# Mutating a nanobody against a bacterial MGMT family protein

Target, a bacterial MGMT family protein: MSEKIAKKRPSKIAERGLSAKRGSPPESDSLYKRIYATVKKIPRGKVASYGQVARVAGLERHARMVGYALHALNEEDVERVPWQRVINAQGYISIRSNPMAAKIQRKLLEHEGIEFDHRDKVDFKKFGWKK

Starting nanobody (numbered sequentially, not by an antibody scheme): EVQLVESGGGVVQPGGSLRLSCAASGFPISDYAMSWVRQAPGKGPEWVSSIFTNPSLIMYADSVKGRFTISRDNSKNTLYLQMNSLRPEDTALYYCAKDLSPYREFQRSSQGTLVTVSS

Predicted starting complex, target first:
Amino acid sequence: MSEKIAKKRPSKIAERGLSAKRGSPPESDSLYKRIYATVKKIPRGKVASYGQVARVAGLERHARMVGYALHALNEEDVERVPWQRVINAQGYISIRSNPMAAKIQRKLLEHEGIEFDHRDKVDFKKFGWKK
Amino acid sequence: EVQLVESGGGVVQPGGSLRLSCAASGFPISDYAMSWVRQAPGKGPEWVSSIFTNPSLIMYADSVKGRFTISRDNSKNTLYLQMNSLRPEDTALYYCAKDLSPYREFQRSSQGTLVTVSS
């Protein structure tokens, strides 16, 4: 028997002296790589929603991992993965907690020819990735 | 160890010019996107300009475009910000940053150099 020690216990980790390893969980690393590969497919001058990226990557059950993957971009990949082309489904830049990053994203998109309307919204009919 | 040391700040009258320097050590600045950020008293950090590893890709905040010029000298491993036509609202602590990490909270890793524009 054994309890599904899994859940309530910050404690179940401590029960056997088991410390969580920081190793590389293969599934999360694999998921991030698939997300980056999918984002790289978004053409210049087009945008995709977080949900669209997840769906195209075959990761519909992991839609929130798209944001996590973009946050995890390292120094080598931040210029190779066009993270700026990912916006929310309503057409907005969704980096609210970091106003500097939101301004950079807008400038990168404008450099690619993306237009924002008077509400700072991108029209998915005109600029949406067709996948 | 990565270090960034800014210099060139000072007190200048409106309409004046200053050139800021950011000496980098521990990494070659040519391999990374480099940015200038400023923080005015009582305000949060404000992005000023970036230069990317593709050297033709340079961006400026609207508030400084046309007045400020970002550049770098790879042989000196140094980033520059030429600031012309300075205004009182340009008064701030200026510092450089390695990397574009758009979803992470920005963390200042250097002391910066103070620019005061006042009559």

All structures here are models, and the effects on binding are estimates drawn from them that no experiment has tested.

## 1. Leu100→Thr

Leu100→Thr leaves predicted binding about the same, so the starting nanobody remains the working design. The leucine, in CDR3, only grazes target Val78 and Ile104, and threonine makes no lasting contact. Binder Pro102 now meets Val78. Apparently the leucine offers little to lose.

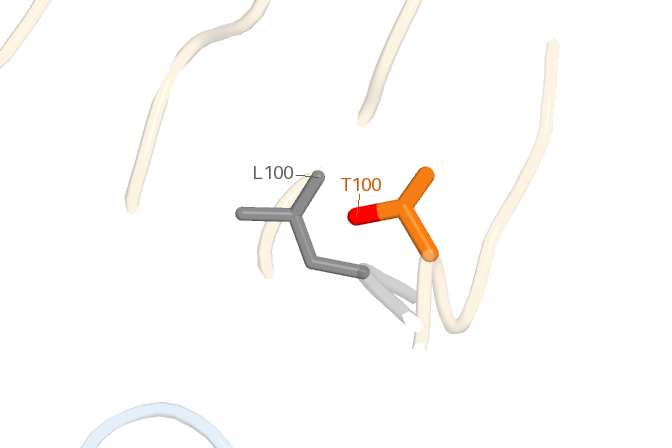
Leu100→Thr, with the old side chain gray and the new one orange; target residues, blue in these close-ups, are too distant to appear here. Dashes in these pictures mark polar contacts in a single prediction; the text follows the consensus of the predictions, so the two can differ.

## 2. Phe52→Asn + Leu57→Ile + Leu100→Val

This triple mutant is predicted to bind worse and is dropped. In CDR2, Phe52 lies against target Glu79 and Leu108, whereas the smaller asparagine just reaches Leu108. Neighboring binder Thr53 loses its hydrogen bonds and packing with Glu79, although binder Ala33 gains a backbone hydrogen bond to it.

Ile57 keeps the contact with target His111, and Val100 meets target Glu75. The losses around position 52 are a plausible cause, but no mutation is isolated.

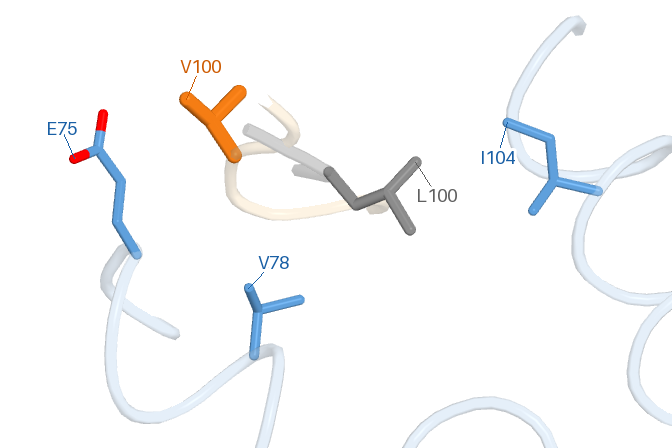
Leu100→Val with target Glu75, Val78 and Ile104.

## 3. Leu57→Gln

Predicted binding is weaker with Leu57→Gln, so leucine stays. Packing against target His111 gives way to a hydrogen bond with the same residue. A polar amide must shed water to make that bond, and it may repay less than a nonpolar side chain resting on the ring.

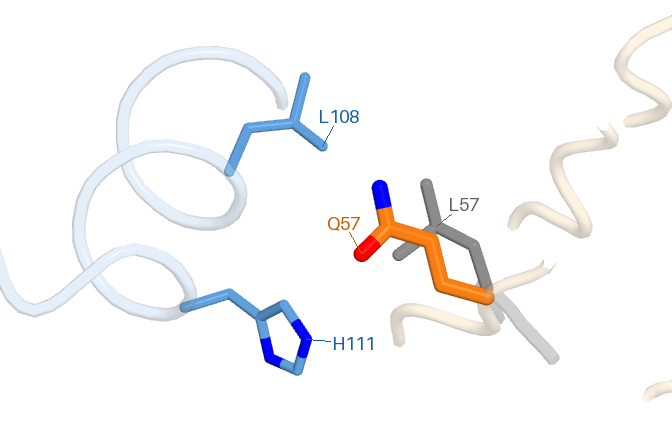
Leu57→Gln beside target Leu108 and His111.

## 4. Asn54→Asp + Tyr103→Gly

The pair is about level with the working design by the score and is not adopted. Binder Tyr103 hydrogen-bonds to target Tyr50, sits against Leu70, His71 and Ile95, and makes a backbone hydrogen bond to His71. Glycine retains only a faint touch on His71. Binder position 54, previously out of contact, now brushes target Glu79.

Either the tyrosine is worth less than its contacts suggest, or the mutations offset each other, perhaps because aspartate brings a negative charge near Glu79.

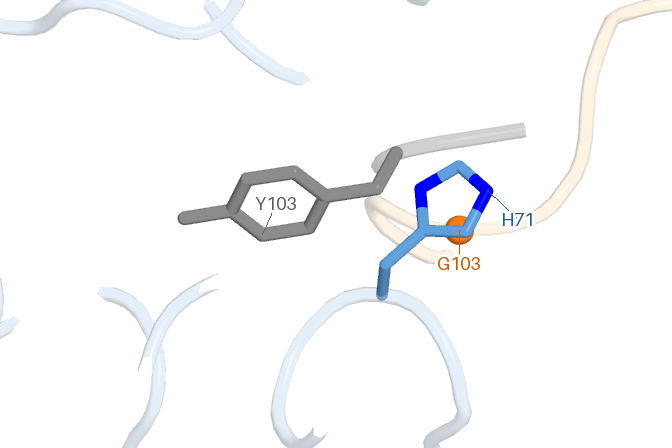
Tyr103→Gly with target His71, the old binder overlaid on the new pose.

## 5. Tyr32→Lys + Phe52→Arg + Leu57→His

Together these mutations are predicted to impair binding, and none is kept. Binder Tyr32 rests on target Glu75, while lysine merely skims Glu79. Arg52 holds on to target Leu108 but not Glu79, and His57 still meets target His111. Binder Thr53 and Met59 also stop packing against Glu79 and His111, respectively.

Adding positive charge near the target's glutamates yields no new salt bridge, so there seems to be little to compensate for the lost packing.

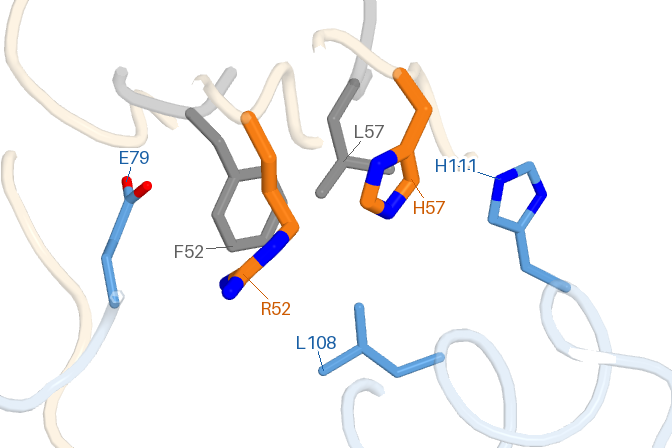
Phe52→Arg and Leu57→His with target Glu79, Leu108 and His111.

## 6. Tyr32→His + Arg104→Trp

Predicted binding is far weaker with this pair, which is discarded. Binder Arg104 hydrogen-bonds to the backbone of target Leu73 and uses its own backbone to bond with Asn98. Tryptophan lies instead against target Met100, Ala101 and Ile104. His32 loses the tyrosine's contact with target Glu75.

The damage spreads: binder Lys98 loses its salt bridge to Glu75, binder Tyr103 its bond to Tyr50, and binder Pro45 its contact with Met100. New hydrophobic contact apparently cannot replace this largely polar network, though either mutation could be responsible.

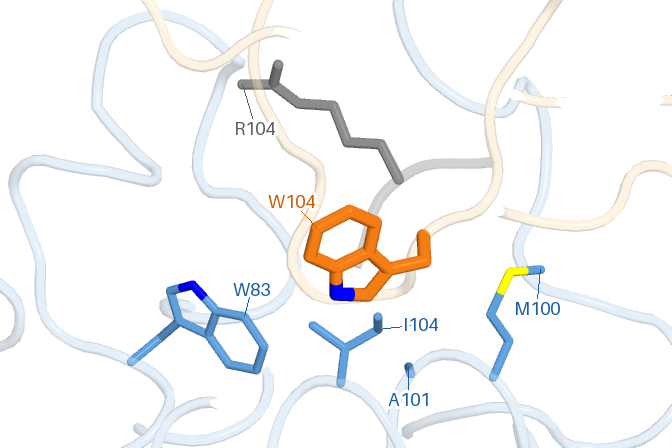
Arg104→Trp with target Trp83, Met100, Ala101 and Ile104, the old binder overlaid on the new pose.

## 7. Met59→Val + Ser101→Thr

This pair is predicted to improve binding, and both mutations enter the working design. Binder Met59 spans target Lys107, Leu108 and His111, while the shorter valine contacts Lys107. Binder Leu57 now takes up Leu108, and the backbone of binder Ala33 bonds to target Glu79. Position 101 stays peripheral: serine grazes target Leu73 and Asn98, threonine just Asn98.

A compact valine may let Leu57 settle in, but the credit cannot be divided. The Ala33 bond is unlikely to suffice, since it also appears in the weaker designs of steps 2, 3 and 5.

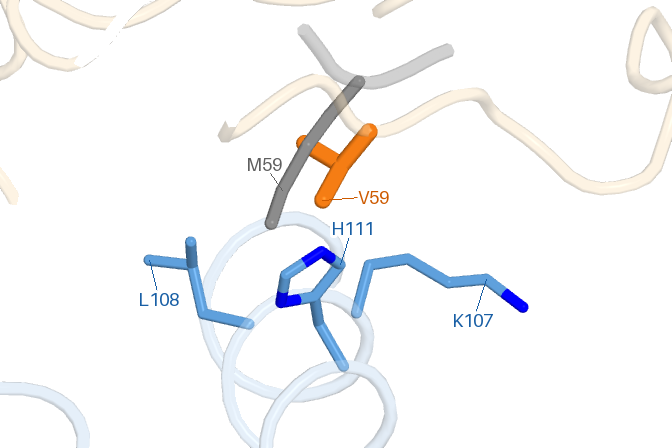
Met59→Val with target Lys107, Leu108 and His111.

## 8. Ala33→Ile + Leu57→Lys

The combination is inferior by the score and is set aside. Ile33 exchanges the backbone hydrogen bond to target Glu79 for packing. Where Leu57 fits against target Leu108 and His111, lysine makes only glancing contact with Gln84 and Leu108. The salt bridge from binder Lys98 to target Glu75 also disappears. Given step 3, the loss of leucine is a reasonable suspect.

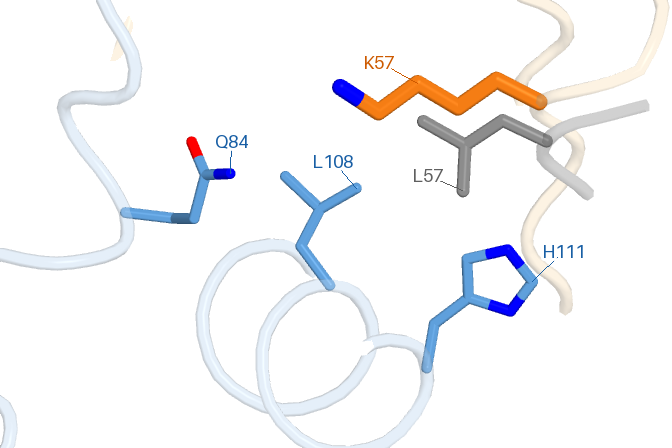
Leu57→Lys with target Gln84, Leu108 and His111.

## 9. Asn54→His + Glu105→Tyr

With these two mutations the nanobody is predicted to bind worse, so neither is retained. His54 makes a backbone hydrogen bond to target Glu79, which asparagine only brushed. Tyr105 lightly touches target Asn98, where glutamate had no stable partner.

Meanwhile, binder Phe52 and Thr53 stop packing against Glu79, and Thr53 loses a hydrogen bond to it. The new bond probably does not make up for the disturbed grip on this glutamate.

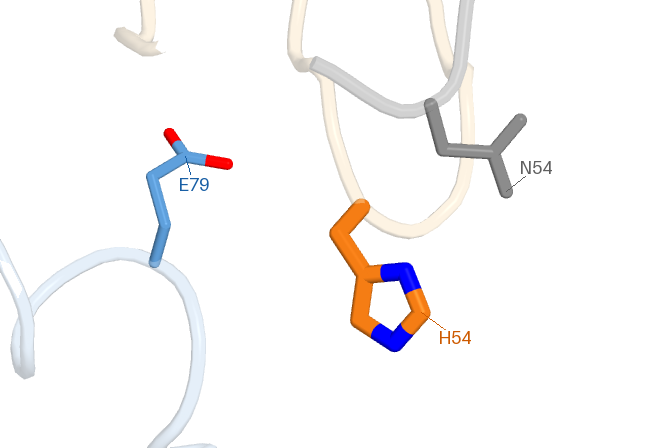
Asn54→His beside target Glu79.

## 10. Leu57→Lys

On its own, Leu57→Lys is predicted to impair binding, and the working design is unchanged. Lysine still lies against target Leu108 but gives up His111, and binder Ala33 loses its bond to target Glu79. This mutation could therefore account for step 8. Both glutamine and lysine fall short here, suggesting a preference for a nonpolar side chain.

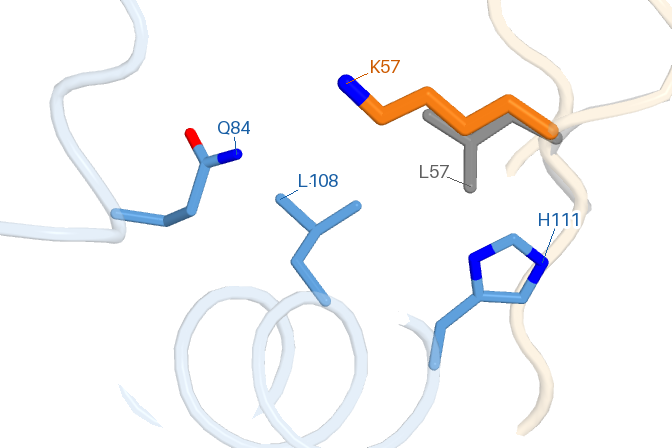
The single mutation Leu57→Lys with target Gln84, Leu108 and His111.

## 11. Tyr103→Gly

Predicted binding is stronger with Tyr103→Gly alone, and it joins the working design. The binder gives up packing against target Leu70, His71 and Ile95 and the backbone bond to His71, leaving a light touch on that histidine. In return, binder Arg104 forms a salt bridge with target Glu75.

Glycine may give the loop the room or flexibility to place that arginine. The same mutation brought no gain in step 4, but there it came with Asn54→Asp and without the step 7 mutations, so its value seems to depend on context.

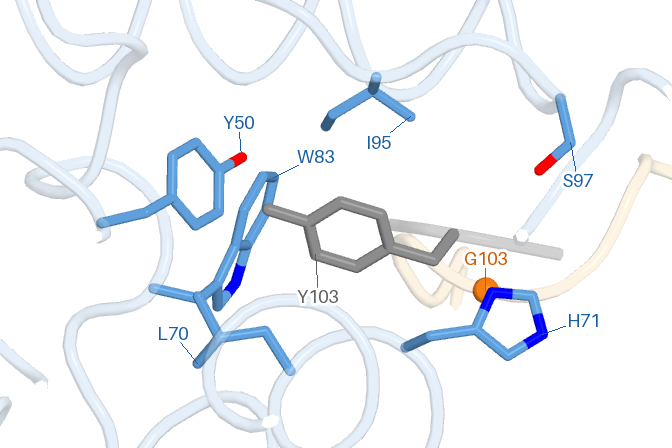
Tyr103→Gly with target Tyr50, Leu70, His71, Trp83, Ile95 and Ser97.

## 12. Ala33→Ile

Ala33→Ile makes little difference to predicted binding and is not carried forward at this step. This CDR1 position again swaps a backbone hydrogen bond for packing against target Glu79. Binder Glu105 gains contact with target Asn98, while binder Leu100 loses target Ile104. The trades appear to cancel.

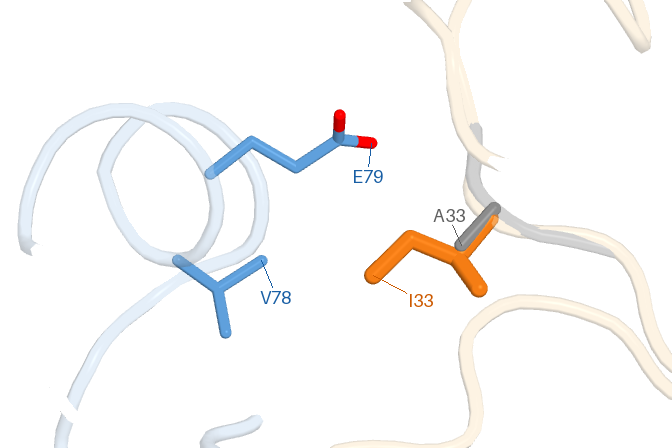
Ala33→Ile with target Val78 and Glu79, the old binder overlaid on the new pose.

## 13. Asp99→Gly + Pro102→Asp

This CDR3 pair is predicted to bind worse and is rejected. Gly99 loses the aspartate's contact with target Glu75. Pro102 rests against target Trp83, whereas Asp102 only skims Asn98. The pose shifts, and although binder Lys98 now packs against Glu75, binder Arg104 loses both its salt bridge and its backbone bond to Asn98.

Proline suits an aromatic neighbor and stiffens a loop, so removing it while adding a glycine may loosen the conformation that presents Arg104.

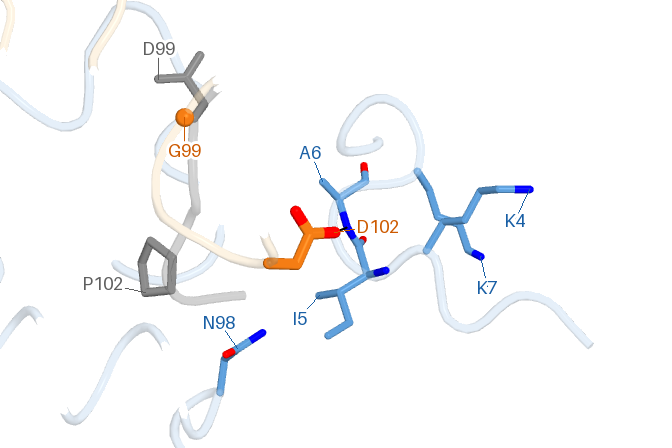
Pro102→Asp and Asp99→Gly with target Lys4, Ile5, Ala6, Lys7 and Asn98, the old binder overlaid on the new pose.

## 14. Ala33→Ile + Asn54→Ser + Leu100→Phe

The triple mutant is superior by the score and becomes the working design. Binder Leu100 contacts only target Ile104, but phenylalanine, in a shifted pose, reaches Val78, Trp83, Ala101 and Ile104. Ile33 packs against target Glu79 in place of the backbone bond, Ser54 stays as marginal as asparagine, and binder Val59 loses a contact with target Leu108.

A broad nonpolar ring suits this hydrophobic patch. With Ala33→Ile neutral on its own, Phe100 is the likeliest contributor, although this step does not isolate it.

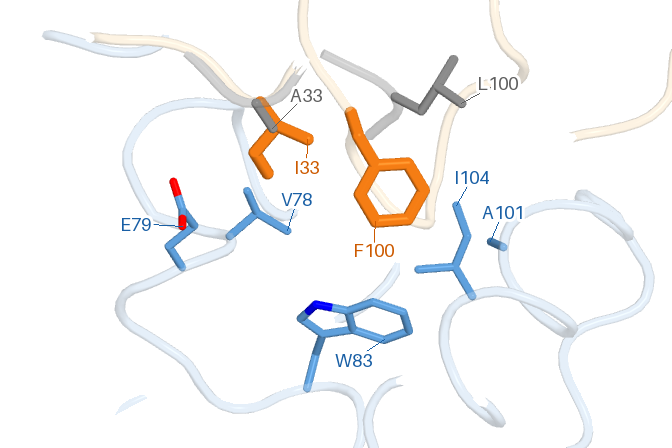
Leu100→Phe and Ala33→Ile with target Val78, Glu79, Trp83, Ala101 and Ile104, the old binder overlaid on the new pose.

## 15. Glu105→Tyr

Predicted binding is essentially unchanged by Glu105→Tyr, so glutamate stays. It grazes target Ser97 and Asn98, while tyrosine lies against Asn98 and Pro99. Extra contact with this target loop seems to be worth little.

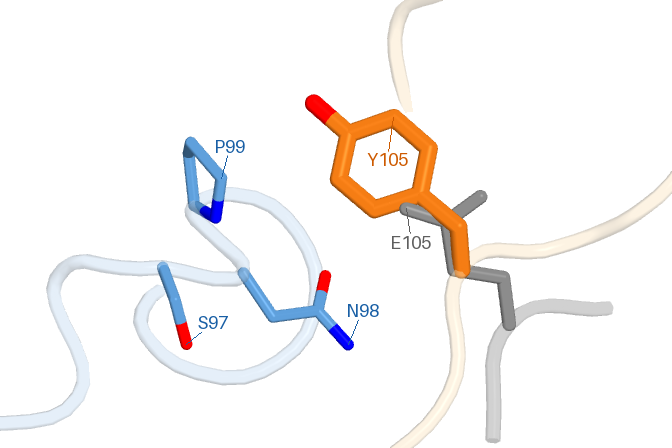
Glu105→Tyr with target Ser97, Asn98 and Pro99.

## 16. Gly26→Ile + Phe100→Tyr

These mutations weaken predicted binding and are dropped. Ile26 loses the backbone-to-backbone hydrogen bond that glycine makes with target Ala6. Tyr100 keeps target Trp83 and Ile104 but loses Val78 and Ala101. Binder Val37 also parts from target Met100, while binder Val59 regains Leu108.

The added hydroxyl may sit poorly in a nonpolar patch, but the loss of glycine could matter as well.

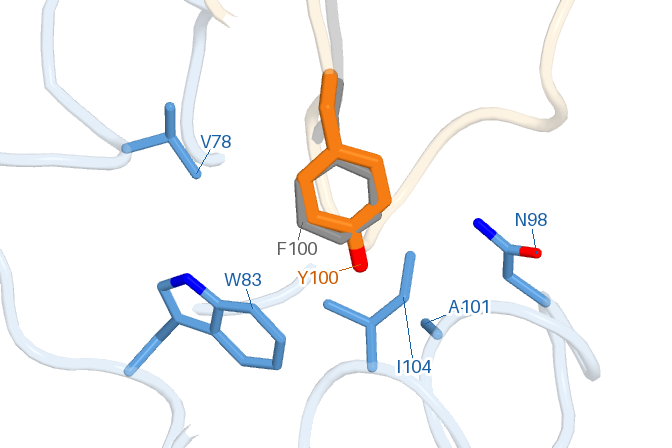
Phe100→Tyr with target Val78, Trp83, Asn98, Ala101 and Ile104.

## 17. Phe100→Leu

The reversion Phe100→Leu is predicted to impair binding, so phenylalanine remains. Leucine only brushes target Met100 and Ile104, leaving the patch that the ring covered. The pose shifts: binder Asp99 and Thr101 come off target Glu75, and Thr101 also leaves Asn74. New contacts from binder Tyr32 to Glu75 and Thr101 to Val78 apparently do not compensate. This single mutation supports a real contribution from Phe100 to the predicted gain in step 14.

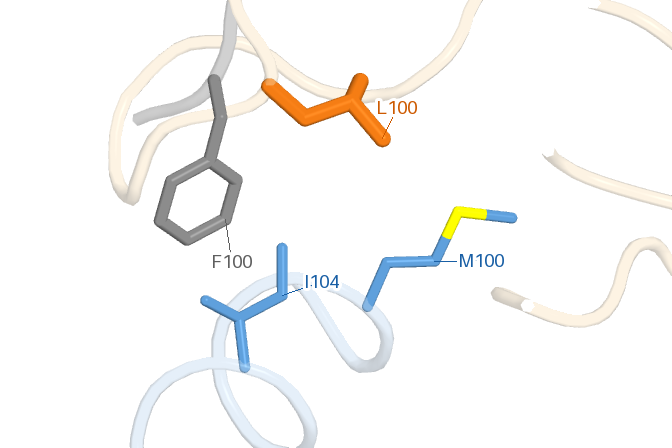
Phe100→Leu with target Met100 and Ile104, the old binder overlaid on the new pose.

## 18. Glu105→Leu

Glu105→Leu roughly ties with the working design by the score and is not adopted. Leucine rests against target Asn98, replacing light contacts with Ser97 and Asn98. As with tyrosine, closer packing here brings no clear benefit.

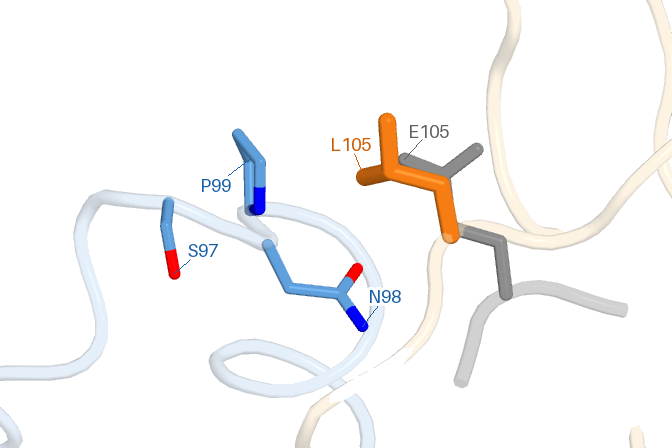
Glu105→Leu with target Ser97, Asn98 and Pro99.

## The final design and what the predictions favor

The best design comes from step 14 and carries Ala33→Ile + Asn54→Ser + Met59→Val + Leu100→Phe + Ser101→Thr + Tyr103→Gly. It is predicted to bind far better than the start, and its interface is modeled with confidence.

Final sequence: EVQLVESGGGVVQPGGSLRLSCAASGFPISDYIMSWVRQAPGKGPEWVSSIFTSPSLIVYADSVKGRFTISRDNSKNTLYLQMNSLRPEDTALYYCAKDFTPGREFQRSSQGTLVTVSS

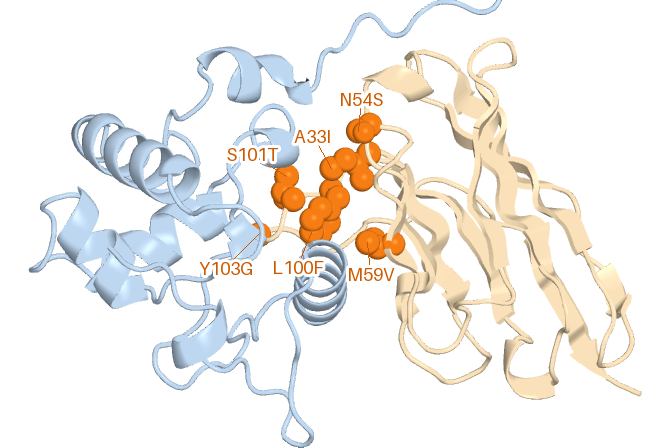
The final complex, with the target pale blue, the binder pale orange and the side chains that differ from the start as orange spheres.

In CDR3, the predictions favor phenylalanine at binder position 100, covering target Val78, Trp83, Ala101 and Ile104. They also favor keeping binder Pro102 against Trp83 and Arg104 paired with Glu75, though those two were only changed alongside other mutations. Glycine at binder position 103 helps in the later background, while position 105 accepts glutamate, tyrosine or leucine about equally.

In CDR2, the favored designs hold target Glu79 with binder Phe52 and Thr53, and cover target Leu108 and His111 with a nonpolar Leu57. Binder Val37, Pro45, Trp47 and Phe106 form a hydrophobic face around target Met100, and binder Asp62 pairs with target Lys107, but none of these was mutated.

The predictions argue against glutamine or lysine at binder position 57 and against shrinking Phe100 to leucine. They also disfavor combinations that loosen the hold on target Glu79 or break the polar contacts of binder Arg104, even when those combinations add contacts elsewhere.